# Tuning an antibody against a plant lipid-transfer protein

The target is non-specific lipid-transfer protein 2 from Arabidopsis thaliana, and the binder is an antibody Fv. All structures and outcomes here come from computational predictions of the interface, not from measurements.

Target sequence: LMSCGTVNGNLAGCIAYLTRGAPLTQGCCNGVTNLKNMASTTPDRQQACRCLQSAAKAVGPGLNTARAAGLPSACKVNIPYKISASTNCNTVR

Starting design: VH: QVQLVQSGAEVKKPGASVKVSCKASGYTDILGTIHWVRQAPGQGLEWIGYILIKYDIAYYNQKFKNRVTMTRDTSTSTAYMELSRLRSEDTAVYYCARLLVIYETLSVVFDIWGQGTTLTVSS VL: DIQMTQSPSSLSASVGDRVTITCKASQSLSENGNNALNWYQQKPGKAPKLLIYAASSLASGVPSRFSGSGSGTDFTLTISPVQAEDFATYYCQQDYKSPYTFGAGTKLELK

H: and L: mark the binder's heavy and light chains, and unprefixed residues belong to the target. Numbering runs sequentially along each chain.

The heavy chain makes most of the starting contacts. CDR-H1 lies against a helical surface around N8, A12 and I15, while CDR-H2 stretches from I15 and R20 across to V59, P61 and G62. CDR-H3 follows the helix from R50 to A58. The light chain reaches K57, P61 and the loop around S86.

Mutant 1 combines H:Y55F and L:S98A. The tyrosine touches I15 and hydrogen-bonds to the A12 backbone, and the serine rests on P61. The variant is predicted to bind about as strongly as the start, which remains the parent sequence. The phenylalanine sits against A12 and I15, and the alanine still meets P61, suggesting that the two hydroxyls can go at little net cost.

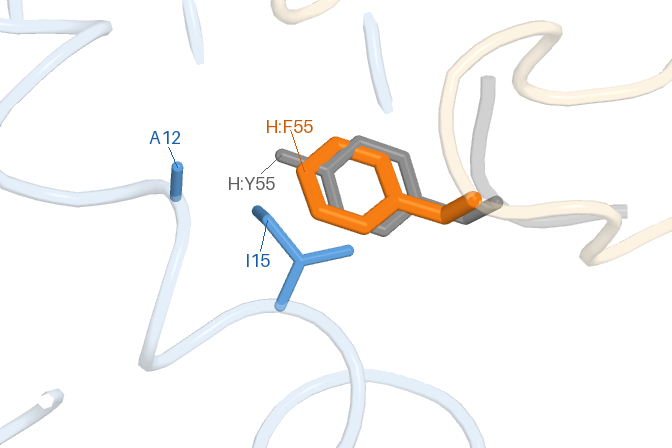
H:Y55F beside A12 and I15, with the old side chain in gray, the new one in orange and target residues in blue. Dashes in these pictures mark polar contacts in a single prediction; the text goes by what most predictions agree on, which may be fewer bonds.

Mutant 2 is H:I57Q, replacing an isoleucine that leans on R20. Its modelled hold on the target is looser than that of the parent sequence, so it is dropped. Glutamine keeps the contact and adds a hydrogen bond to R20, but H:Y55 loses its bond to A12. A nonpolar side chain may suit this spot better, since an amide must give up water to make its bond.

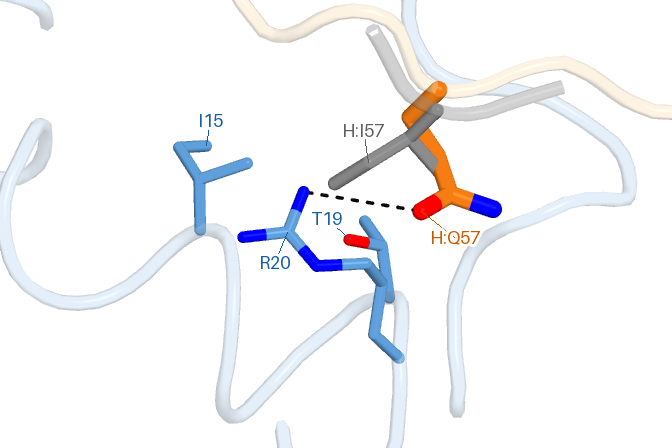
H:I57Q with I15, T19 and R20.

Mutant 3 pairs H:I30S with L:N32Q. The isoleucine covers N8 and A12, while the asparagine touches N88 and hydrogen-bonds to the backbone of S86 and T87. The variant is predicted to associate far less readily and is discarded. Its position on the target is too uncertain to read contacts from, and neither mutation can be blamed alone.

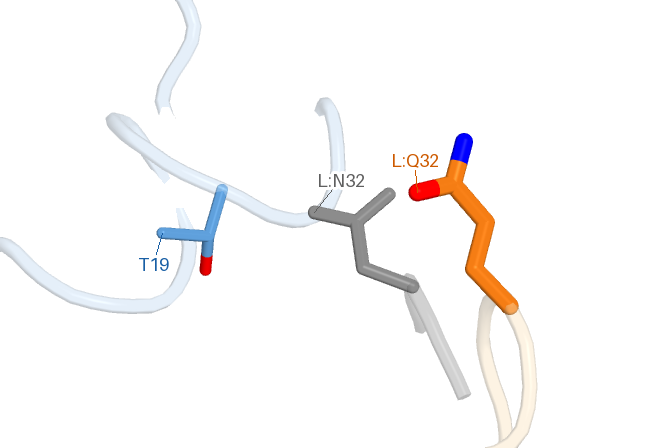
L:N32Q near T19, with the old binder laid onto the new pose.

Mutant 4 carries H:V101E and L:Y100D. The valine sits against S54, K57 and A58, and the tyrosine only grazes K57. The computed result is a loss of binding, so the parent sequence stays. Glutamate hydrogen-bonds to S54 and touches A58, aspartate finds no stable partner, and H:L31 loses N8 and I15. Neither acid pairs with K57, so the cost may come from bringing uncompensated charge to the interface.

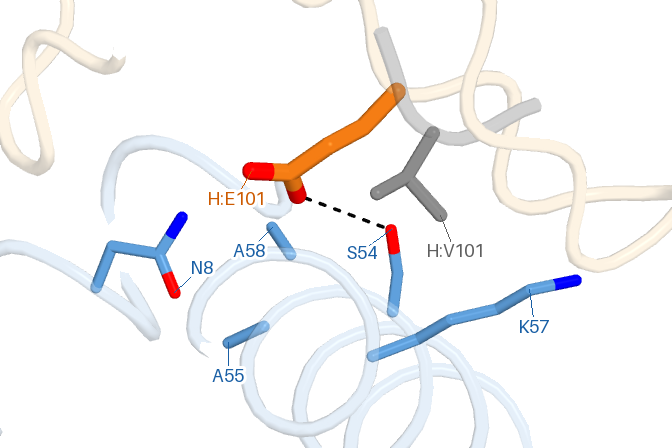
H:V101E with N8, S54, A55, K57 and A58.

Mutant 5 is H:L52F, at a leucine that hardly reaches I15. The mutation greatly improves predicted binding, and this design becomes the parent sequence. The ring contacts I15, T19 and V59, probably filling a largely nonpolar space between two helices that leucine leaves open. The gain comes even though H:Y50 and H:Y55 each lose a hydrogen bond to the target's backbone.

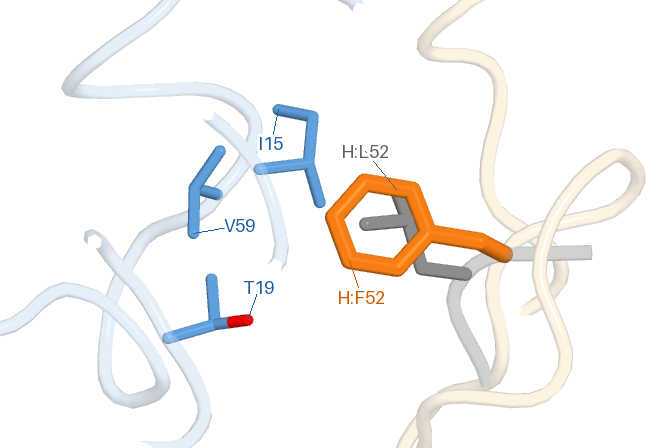
H:L52F with I15, T19 and V59.

Mutant 6 is H:I57F, where the isoleucine now touches I15, A16 and R20. It lifts predicted binding slightly and is carried forward. Phenylalanine lies against T19, R20 and G62, and nearby H:Y55 gains hydrogen bonds to T19 and the A16 backbone. A flat nonpolar face may sit well along the arginine, though the neighbor's new bonds could also contribute.

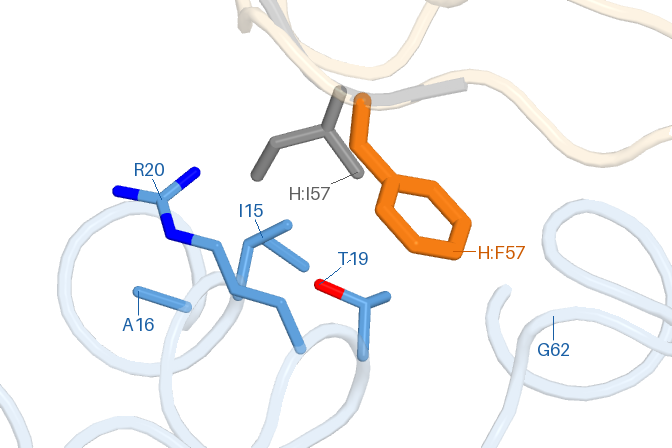
H:I57F with I15, A16, T19, R20 and G62.

Mutant 7 combines H:Y55F and H:V108R. The tyrosine contacts I15, A16 and R20, with hydrogen bonds to T19, R20 and the A16 backbone, and the valine touches K57. The variant is expected to bind slightly more strongly, so both mutations join the parent sequence. Phenylalanine settles on A12 and I15, while arginine lies along K57 and hydrogen-bonds to its backbone. That bond, and a new one from H:D29 to N8, may outweigh the repulsion between neighboring positive charges.

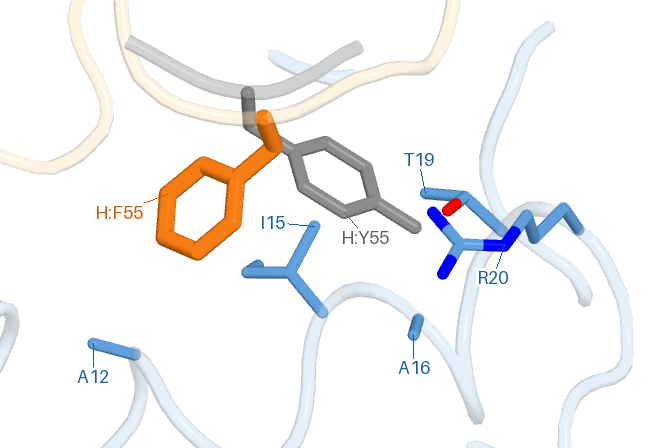
H:Y55F with A12, I15, A16, T19 and R20.

Mutant 8 is H:Y50L. The tyrosine rests on V59 and P61 and hydrogen-bonds to the V59 backbone. Judged against the parent sequence, the predicted grip is looser, and tyrosine stays. Leucine keeps only P61, and H:F52 loses touch with I15. The position appears to benefit from the ring's reach, its hydroxyl, or both.

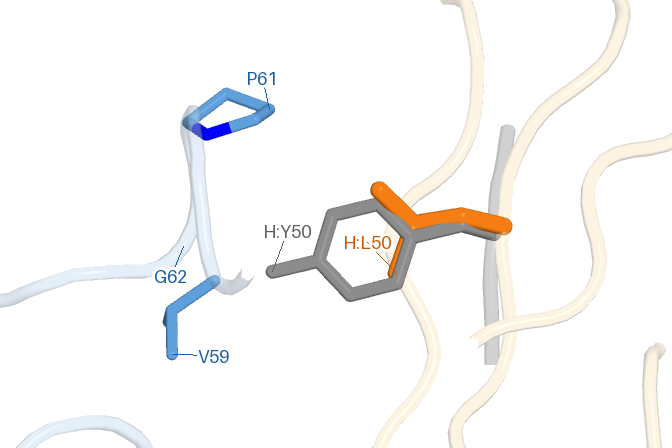
H:Y50L with V59, P61 and G62.

Mutant 9 carries H:Y103M and L:S98G. The tyrosine contacts R50 and Q53, hydrogen-bonding to the latter, and the serine touches P61. The variant is modelled to associate slightly more readily and becomes the parent sequence. Methionine lies against C4 and R50, while glycine only brushes P61. The flexible methionine may fit better beside C4, but the gain belongs to the pair.

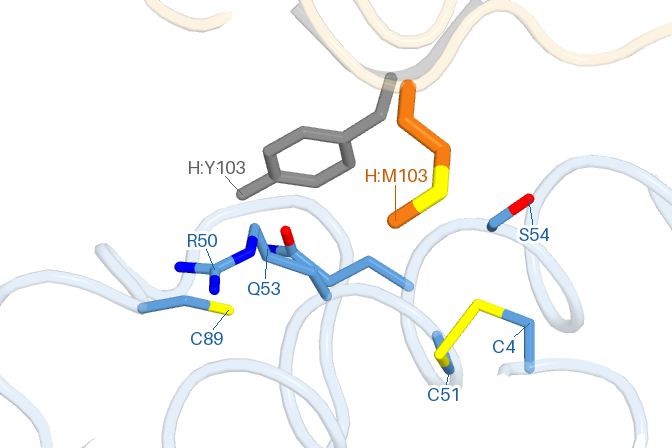
H:Y103M with C4, R50, C51, Q53, S54 and C89.

Mutant 10 pairs H:M103P with H:L106G. The methionine touches C4 and R50, and the leucine touches Q53 and K57. Computed binding comes out roughly level with the parent sequence, which is retained. Proline makes no lasting contact, glycine scarcely reaches K57, and L:E31 loses a salt bridge to K57. The contacts do not explain why these losses cost so little.

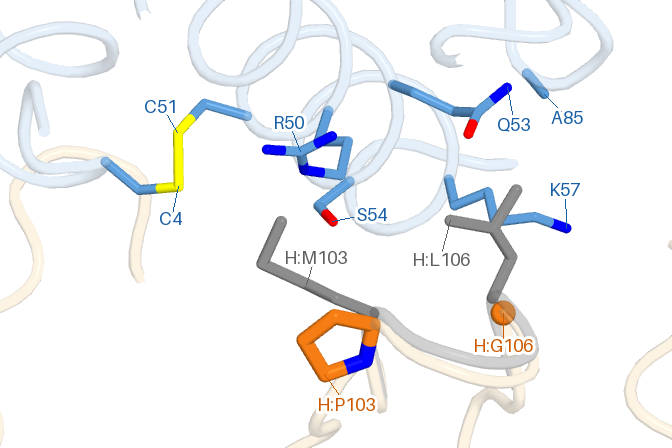
H:L106G and H:M103P with C4, R50, C51, Q53, S54, K57 and A85.

Mutant 11 is H:M103P alone, again replacing the methionine on C4 and R50. It has essentially no effect on predicted binding and is not adopted. Proline merely grazes S54, which suggests that the methionine's contacts add little.

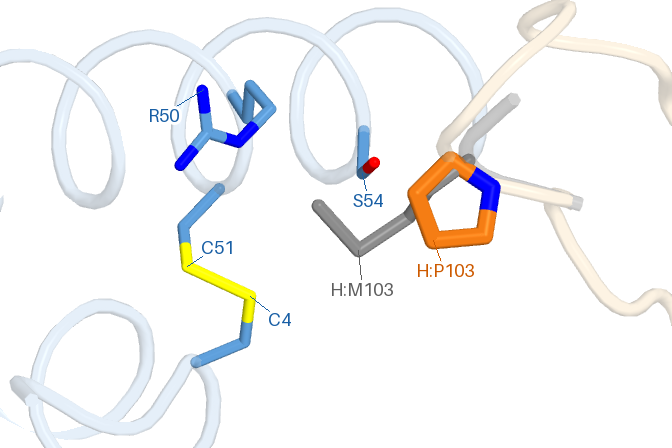
H:M103P with C4, R50, C51 and S54.

Mutant 12 combines H:F57I and L:G98A. In the parent sequence, the phenylalanine rests on R20 and the glycine just brushes P61. Together the mutations impair predicted binding, so neither is kept. Isoleucine contacts I15, A16 and R20 and alanine meets P61, but H:Y50 loses P61 and L:N32 loses a hydrogen bond to the A85 backbone. The direction agrees with mutant 6, although alanine may share the responsibility.

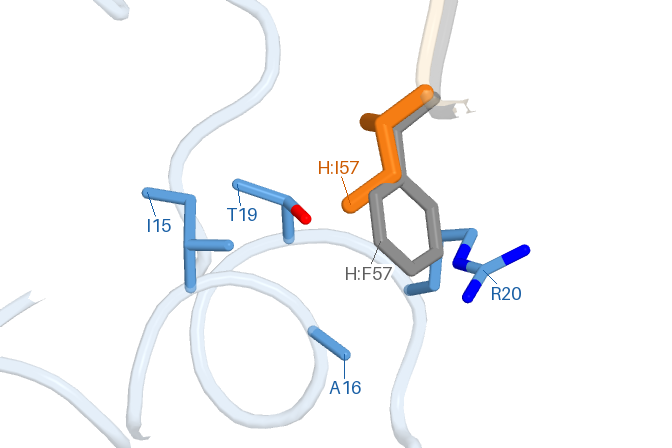
H:F57I with I15, A16, T19 and R20.

Mutant 13 is H:F55Y, returning a hydroxyl to the ring that covers A12 and I15. The variant is predicted to bind about as strongly, and phenylalanine stays. Tyrosine regains its hydrogen bonds to T19, R20 and the A16 backbone, which may only repay the cost of shedding water. This tie also hints that H:V108R supplies the small gain in mutant 7.

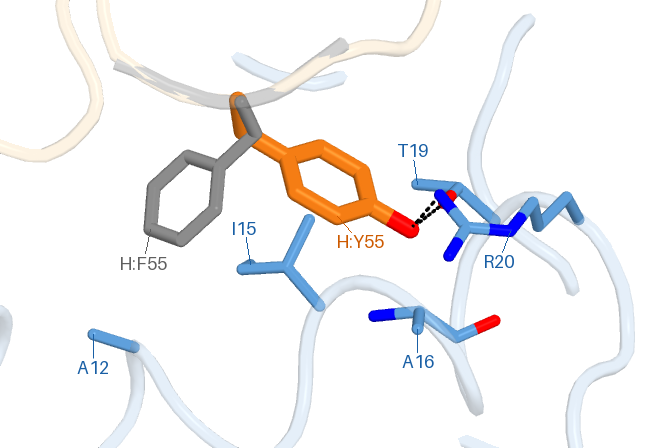
H:F55Y with A12, I15, A16, T19 and R20.

Mutant 14 carries H:F57V and L:Y96K. The phenylalanine leans on R20, and the tyrosine has no consistent target contact. The modelled hold is neither firmer nor looser, so the parent sequence stands. Valine touches T19 and R20, while lysine finds no stable partner. Unless the lysine masks a loss, a ring is not essential at H:57.

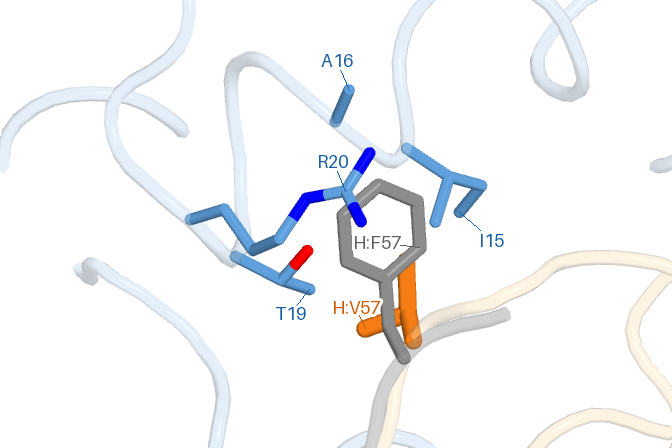
H:F57V with I15, A16, T19 and R20.

Mutant 15 pairs H:I30S with H:M103F. The isoleucine covers N8 and A12, and the methionine meets C4 and R50. The variant is predicted to associate less readily and is set aside. Serine only skims N8, G9 and A12, while phenylalanine contacts C4 and S54. Lost isoleucine packing is a plausible cause, given mutant 3 and the tolerance of H:103 for proline, but H:I30S is never tested alone.

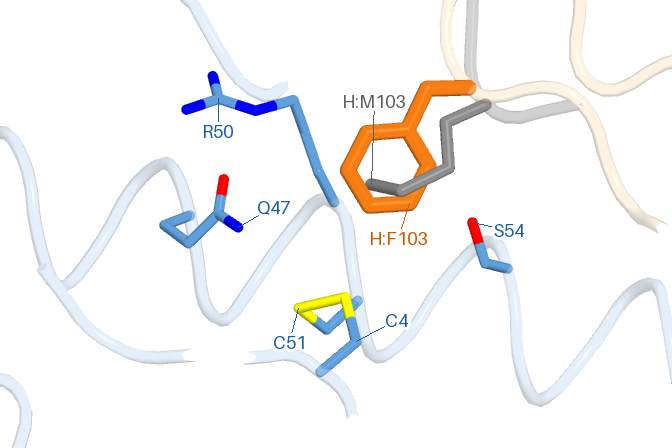
H:M103F with C4, Q47, R50, C51 and S54.

The best design overall is mutant 9, which carries H:L52F, H:Y55F, H:I57F, H:Y103M, H:V108R and L:S98G. Its interface is modelled with confidence, and its predicted binding is far better than that of the start.

Final design: VH: QVQLVQSGAEVKKPGASVKVSCKASGYTDILGTIHWVRQAPGQGLEWIGYIFIKFDFAYYNQKFKNRVTMTRDTSTSTAYMELSRLRSEDTAVYYCARLLVIMETLSRVFDIWGQGTTLTVSS VL: DIQMTQSPSSLSASVGDRVTITCKASQSLSENGNNALNWYQQKPGKAPKLLIYAASSLASGVPSRFSGSGSGTDFTLTISPVQAEDFATYYCQQDYKGPYTFGAGTKLELK

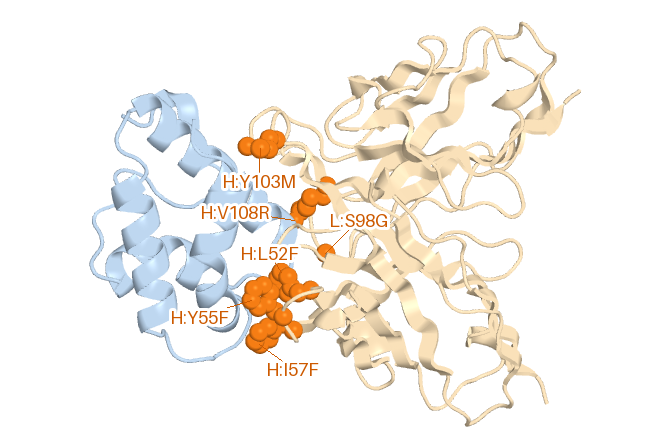
The final complex, with the target in pale blue, the binder in pale orange and side chains that differ from the start as orange spheres.

What the predictions favor most is nonpolar coverage of the surface around I15 and V59. Phenylalanine at H:52 gives the one large gain, and tyrosine at H:50 supports it by covering V59 and P61 and bonding to the backbone. H:55 accepts phenylalanine or tyrosine. Beside R20, H:57 favors a nonpolar residue, with phenylalanine slightly ahead of isoleucine.

Evidence from paired mutations more tentatively favors isoleucine at H:30 over N8 and A12, valine at H:101 against the S54 to A58 stretch, and arginine at H:108 reaching the K57 backbone. H:103 and H:106 appear more forgiving.

The predictions argue against leucine at H:50 and glutamine at H:57, and against the combinations that put serine at H:30 or acids at H:101 and L:100. On this target, an extra hydrogen bond is no guarantee of better predicted binding, especially when it costs nonpolar packing.